Substitutions in an antibody Fv designed against a DUF1844 protein

The target was a DUF1844 domain-containing protein from Desulfovibrionales, possibly a single domain of it. The site was a mostly helical surface mixing hydrophobic and charged side chains. All structures and outcomes here are model predictions, untested by experiment.

Target: MSEDGQDDLKCVCSDLPQLDFGTFVLSMSSSALVHLGDVPEPESGRIVKNIPAAKQTIDILCMLESKTRGNLTDQESRLLRDMLFELRMKYVQHTD

Starting Fv: VH: EVQLQQSGPELVKPGASVKVSCKASGYNFNENFMYWVKQSHGKSLEWIGYILPFFGLTSYNQKFKGKATLTVDKSSSTAFMHLNSLTSEDSAVYYCARAESLRHGGMDYWGQGTSVTVSS VL: DIVLTQSPASLAVSLGQRATISCKASQSLKYDGDDLLNWYQQKPGQPPKLLIYAASNLGSAIPARFSGSGSGTDFTLNIHPVQEEDAATYYCQQVRGSPRTFGGGTKLEIK

Structure prediction before any mutation:
Amino acid sequence: MSEDGQDDLKCVCSDLPQLDFGTFVLSMSSSALVHLGDVPEPESGRIVKNIPAAKQTIDILCMLESKTRGNLTDQESRLLRDMLFELRMKYVQHTD
Amino acid sequence: EVQLQQSGPELVKPGASVKVSCKASGYNFNENFMYWVKQSHGKSLEWIGYILPFFGLTSYNQKFKGKATLTVDKSSSTAFMHLNSLTSEDSAVYYCARAESLRHGGMDYWGQGTSVTVSS
Amino acid sequence: DIVLTQSPASLAVSLGQRATISCKASQSLKYDGDDLLNWYQQKPGQPPKLLIYAASNLGSAIPARFSGSGSGTDFTLNIHPVQEEDAATYYCQQVRGSPRTFGGGTKLEIK
């Protein structure tokens, strides 16, 4: 709680498989594409649409773009913007 | 220096399958989009789809869903396109191409192309 | 699908003159202030080569005699002065919509 958690949190996360912002964005993007029906659900291998869940996932990524502004590397920022562009384009295709 | 080296020409019979490879070097393979493009003789270019190697994340032109399957082998920095159930309409030159961005920058490096000929 | 119509289908231009190639889109290609239209050059037996991205930005190591202009639905590639090595087919491409689509091509010949 009150100890400087920055180093402690980083150490705990470093003992797990490498997690970075790019990996997180790609994971969220994959989930959105699954919900849009563009990618088969990993466990079942079937196409299962859930457009409201896709919208929610895209909205989360939009919020993250705003909250992380000025704190991303150029590569991270490009990836996030690219995935949002693709997801928004595909979302429109599924909703008229 | 960015290079995309594609596998050699294929001559196949109708109904067969073919797997085209595209070996990348000189850049971060996992974090850049790899596009695949078809060019039939005397015709324009058609976008097949892309793959982002990091997760094997794919997006396809609806026209090529079921025909083409895009995969990668991250350890060898190689992208693959599998074409199934080939017909004469699948005869074309197929290109892989890198893009750093889906909306900005274009396809700035291209493989040399792989000729696929389906003879009846 | 967004259709890109190129004109002319072919043209012949004398060395040193200006070549002008048009690409018209069936829908606006504008997104967030950018026009998402690229131009490629393709010589026989070679892959396409990126010339222009986002309507007017010059690709890496592309000579300044190539320029792109236009917005929305109407785009132009200009080559001035035309040189012998510019004999090729030129394609526009949009990346605004899915699927990405290409124009039908314009063949440039040197008189």

Residues are numbered sequentially along each chain, not by an antibody scheme. Fv residues are marked VH or VL, and unmarked residues belong to the target. Each mutant was compared with the parent, the best design up to that point.

1. Our calculations indicated that VH S59W with VL Y31F disfavored complex formation. VH Ser59, in CDR-H2, had hydrogen-bonded to Glu86 and Lys90, and VL Tyr31, in CDR-L1, had lain against Phe85. The mutant could not be placed reliably. A bulky indole may fit poorly where a small hydroxyl met charged partners, but neither substitution was tested alone.

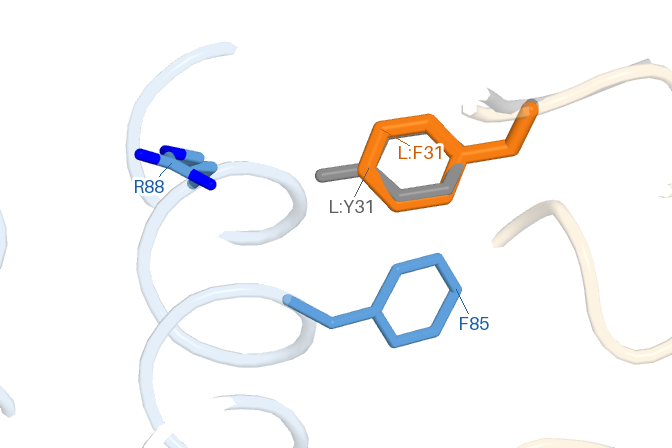
VL Y31F near Phe85 and Arg88, overlaid on the parent's pose, with the old side chain gray, the new one orange and target residues blue. Each close-up shows one of several predicted models, with close polar atoms joined by dashes; the text counts only contacts that most of the models share.

2. Computed for VH F33A with VL Y31F: much weaker binding. VH Phe33, in CDR-H1, had rested on Met83, a hydrophobic contact that alanine is probably too short to keep. The VL substitution removed only a hydroxyl from the ring beside Phe85. No dependable pose emerged to show which mattered.

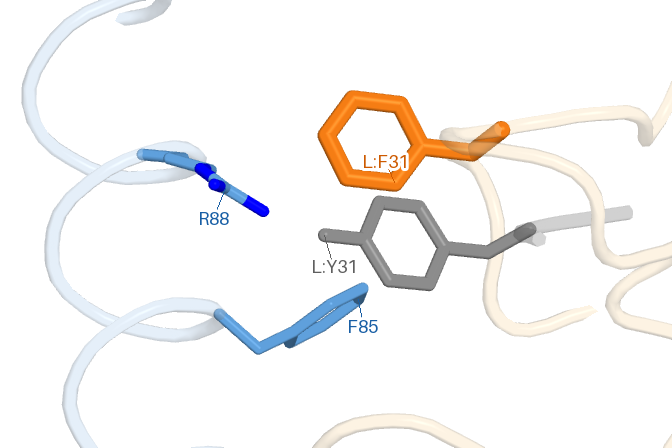
VL Y31F beside Phe85 and Arg88.

3. VH F33K with VH Y50L vs. the parent: about equivalent in predicted binding. VH Lys33 traded the Met83 contact for salt bridges with Asp82 and Glu86. In CDR-H2, VH Leu50 only grazed Glu86, to which the tyrosine had hydrogen-bonded. The pose shifted, moving VH Leu52 from Leu26 to Met83. Gains and losses may have cancelled, and the parent was kept.

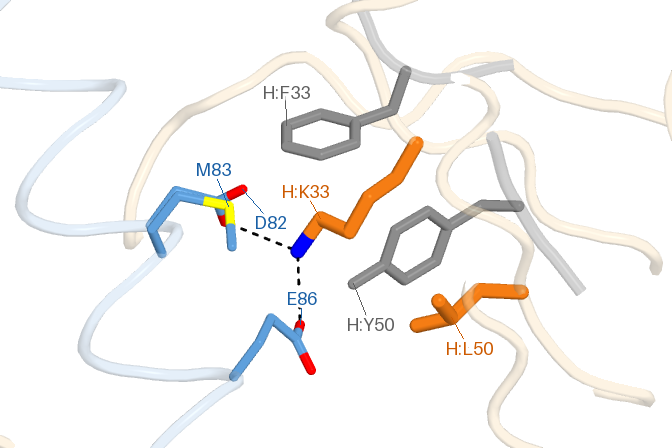
VH F33K and VH Y50L with Asp82, Met83 and Glu86.

4. When it came to VH S101H with VL R96G, predicted binding got much worse. VH Ser101, in CDR-H3, had hydrogen-bonded to Asp82, while VL Arg96, in CDR-L3, had only brushed Phe85 and Met89. The mutant's placement was uncertain. Histidine may have crowded Asp82, or glycine may have loosened its loop.

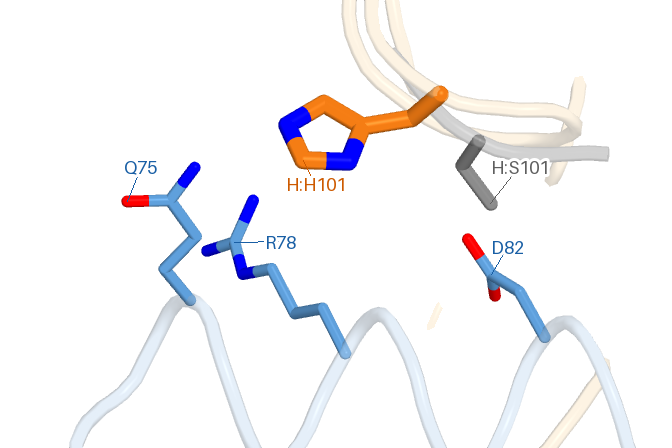
VH S101H near Gln75, Arg78 and Asp82.

5. Versus the parent, the VH E100D and VH R103W mutant was predicted to bind about equally well. Both positions lie in CDR-H3. The acid at VH 100 stayed marginal, whether glutamate or aspartate. VH Arg103 had lain on Phe85, close to the like charge of Arg81, and tryptophan packed against both. Removing that apparent repulsion brought no net gain in this pairing, so the parent stayed.

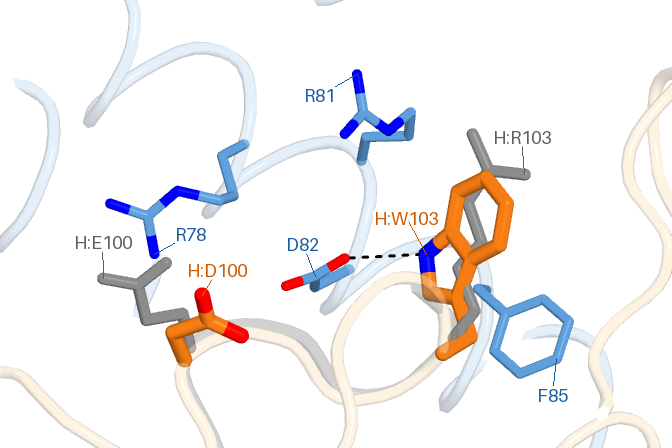
VH R103W and VH E100D with Arg78, Arg81, Asp82 and Phe85.

6. Our calculations indicated that VH S59K with VL R100L strongly disfavored complex formation. Both original residues had engaged Glu86, VH Ser59 through a hydrogen bond and VL Arg100, in CDR-L3, through a salt bridge. No reliable complex was obtained. Leucine cannot pair with a carboxylate, and the new lysine may have been repelled by Lys90, the serine's other partner.

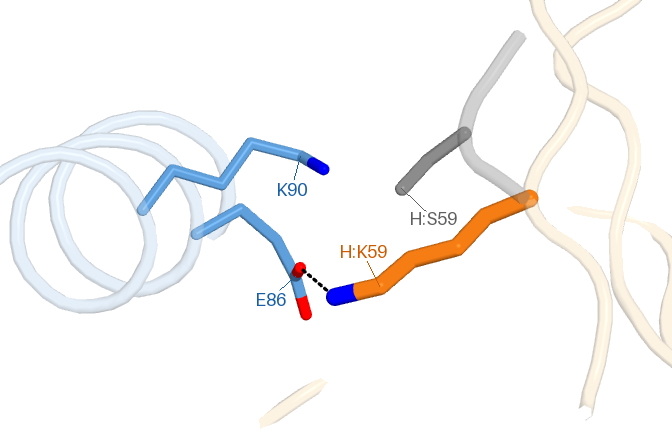
VH S59K beside Glu86 and Lys90.

7. Computed for VH Y50H with VH F54Y: essentially unaltered binding. VH His50 kept the hydrogen bond and packing with Glu86, suggesting that another polar ring could serve there. VH Tyr54, in CDR-H2, held Leu26 but lost the phenylalanine's contact with Thr23. The pose shifted and neighboring contacts were reshuffled. Neither substitution was retained.

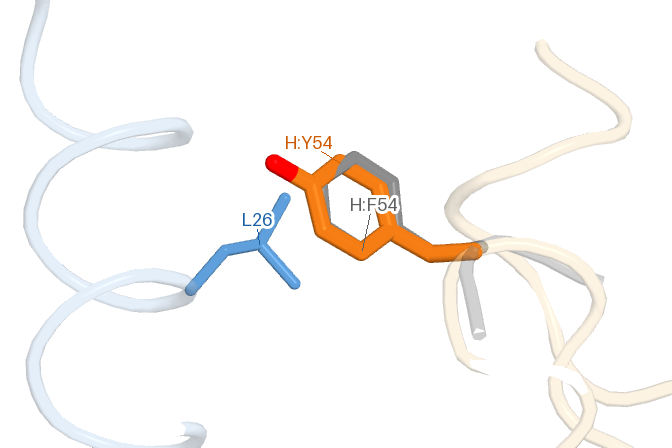
VH F54Y beside Leu26, with the parent overlaid on the mutant's pose.

8. VH F54L with VL L36P vs. the parent: weaker, by prediction. VH Phe54 had covered Thr23 and Leu26, and VL Leu36, in CDR-L1, had touched Phe85. The mutant had no well-defined pose. Proline may have distorted the loop or withdrawn hydrophobic surface from Phe85, though the VH substitution could also have contributed.

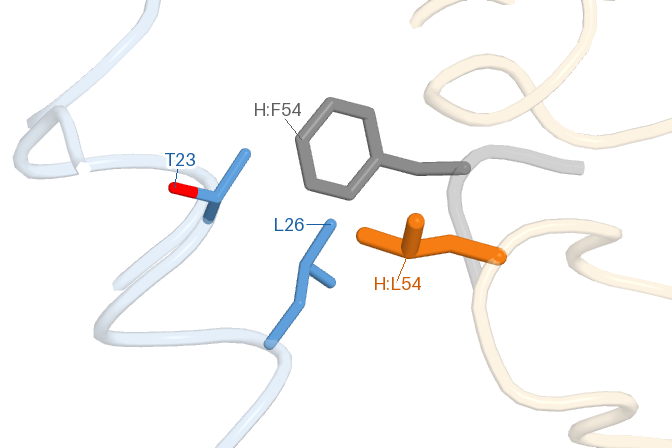
VH F54L with Thr23 and Leu26.

9. As for VL L36V alone, predicted binding got worse. The leucine had packed against Phe85, and the valine mutant could not be positioned with confidence. Valine is also hydrophobic but shorter, so reaching Phe85 probably required leucine's length. That would fit the proline mutant too.

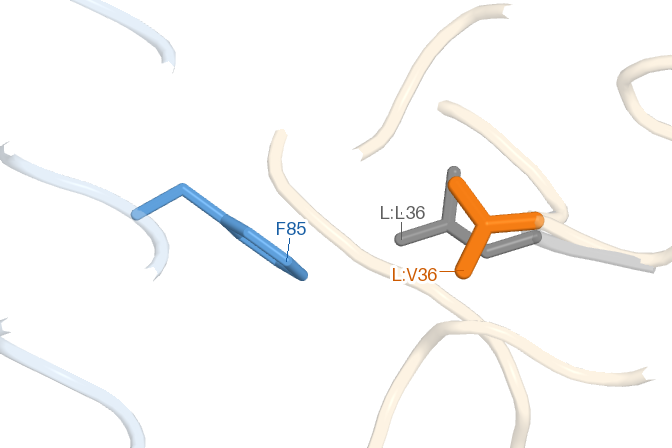
VL L36V near Phe85, overlaid on the parent's pose.

10. Versus the parent, the VH L102P and VL Y31W mutant was computed to be a far weaker binder. VH Leu102, in CDR-H3, had packed against Asp82 and Glu86, with a backbone hydrogen bond to Asp82. Proline lacks an amide hydrogen and restricts the backbone, which could have broken that bond. Tryptophan may also have been too large beside Phe85. No trustworthy pose was available to separate these explanations.

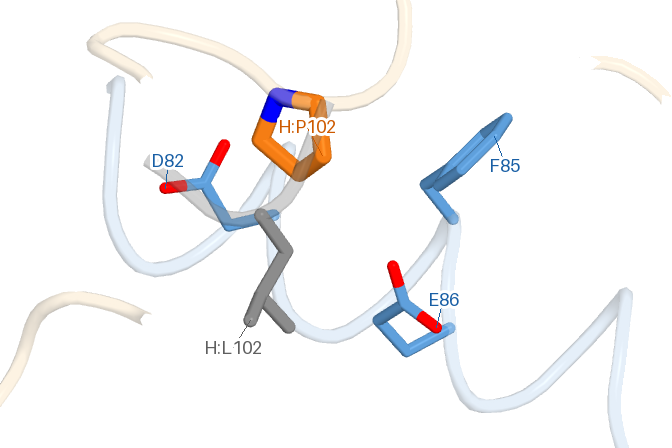
VH L102P with Asp82, Phe85 and Glu86.

11. Our calculations indicated that VH E31V was roughly neutral toward complex formation. The CDR-H1 glutamate had hydrogen-bonded to Gln75, whereas valine made no lasting contact. That bond apparently contributed little in this parent, which was kept.

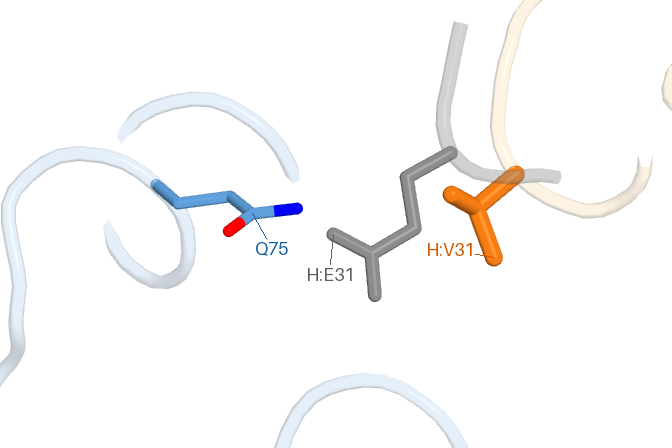
VH E31V near Gln75.

12. Computed for VH F55Y with VH L57W: much tighter binding. In CDR-H2, VH Phe55 had touched Leu26 and Ser27, and the tyrosine now lay against Gly22, Leu26 and Leu79. VH Trp57 kept the leucine's contacts with Ser30, Leu33 and Met83 and added Leu26 and Ser29. VH Leu52 left Leu26, VH Phe54 left Thr23, and VH Tyr50 lost its hydrogen bond to Glu86. Broader aromatic cover of this largely hydrophobic patch plausibly outweighed those losses, although credit could not be divided between the substitutions. This mutant became the parent.

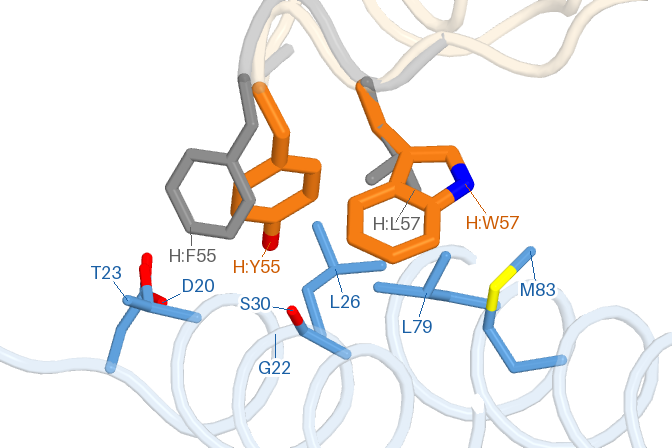
VH L57W and VH F55Y with Asp20, Gly22, Thr23, Leu26, Ser30, Leu79 and Met83, the preceding design overlaid on the mutant's pose.

13. VH F54Q vs. the new parent: stronger in predicted binding. The phenylalanine by now only skimmed Asp20, and glutamine only skimmed Gln75, so direct contacts did not explain the gain. A polar side chain may have suited what had become a peripheral position, and VH Tyr50 regained its hydrogen bond to Glu86. The substitution was carried forward.

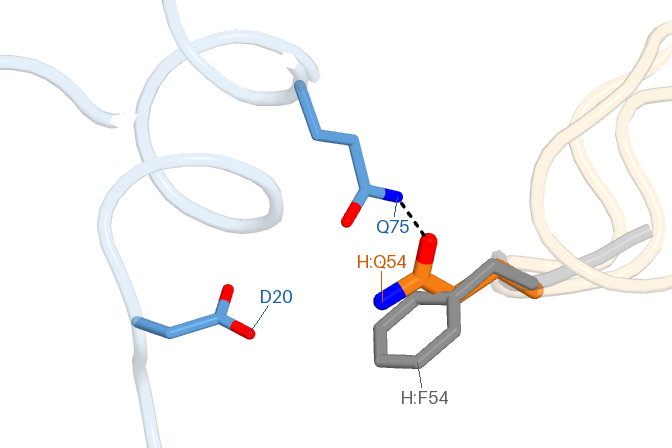
VH F54Q with Asp20 and Gln75.

14. When it came to VH L52Y with VL Y31F, predicted binding got better. VH Leu52, in CDR-H2, had hardly reached Leu79, whereas tyrosine packed against it and hydrogen-bonded to Gln75. VL Phe31 gave up a hydrogen bond to Arg88 but packed against Phe85, Arg88 and Met89. Elsewhere, VH Glu31 gained a salt bridge with Arg78 and VH Leu102 reached Phe85, while VH Arg103 came near the like-charged Arg88. Both substitutions were kept. VL Y31F had also been in mutants 1 and 2, so their losses may have come from the VH substitutions, though the parent differed.

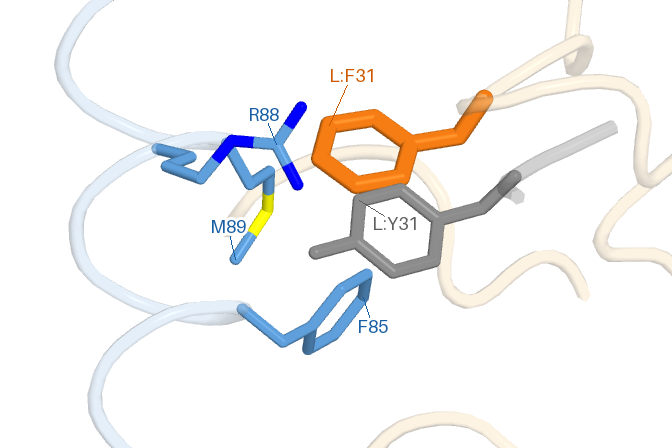
VL Y31F with Phe85, Arg88 and Met89.

15. Versus the parent, the VH N32E and VH L102R mutant was predicted to be a much weaker binder. VH Asn32, in CDR-H1, had made only glancing contact with Arg78. VH Leu102 had nestled against Asp82, Phe85 and Glu86 while keeping its backbone bond. No convincing pose was found. Despite the nearby acids, this spot may need a compact hydrophobic side chain, though the added glutamate could share the blame.

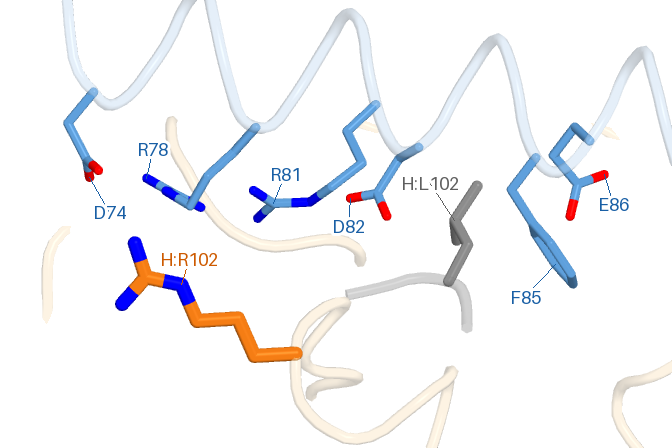
VH L102R near Asp74, Arg78, Arg81, Asp82, Phe85 and Glu86, overlaid on the parent's pose.

The best design was mutant 14, carrying VH L52Y, F54Q, F55Y and L57W with VL Y31F. It was predicted to bind far better than the starting Fv, and its interface was modelled with confidence.

Final Fv: VH: EVQLQQSGPELVKPGASVKVSCKASGYNFNENFMYWVKQSHGKSLEWIGYIYPQYGWTSYNQKFKGKATLTVDKSSSTAFMHLNSLTSEDSAVYYCARAESLRHGGMDYWGQGTSVTVSS VL: DIVLTQSPASLAVSLGQRATISCKASQSLKFDGDDLLNWYQQKPGQPPKLLIYAASNLGSAIPARFSGSGSGTDFTLNIHPVQEEDAATYYCQQVRGSPRTFGGGTKLEIK

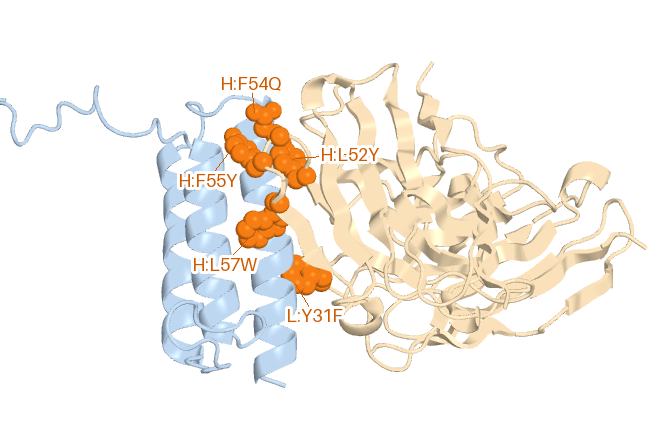
The final complex, with the target pale blue, the Fv pale orange and side chains that differ from the start as orange spheres.

Against this target, the predictions favored large aromatics in CDR-H2. VH Tyr55 and VH Trp57 covered the patch around Leu26, Leu33, Leu79 and Met83, with the tyrosine also hydrogen-bonding to Asp20 in the final model. VH Tyr52 bridged Leu79 and Gln75, and polar glutamine was preferred to phenylalanine at VH 54 once the larger rings were in place. Around Phe85, they favored hydrophobic packing from VL Phe31, VL Leu36 and VH Leu102, the last also supplying a backbone bond to Asp82. Charged target residues were met by complementary partners: Glu86 by VH Tyr50 and VL Arg100, Arg78 by VH Glu31, and Arg88 by VL Asp32.

The clearest thing the predictions disfavored was shortening VL Leu36. On the weaker evidence of paired substitutions, they also argued against proline or arginine at VH 102, alanine at VH 33, bulkier replacements for VH Ser59 or VH Ser101, and removing the charge of VL Arg100.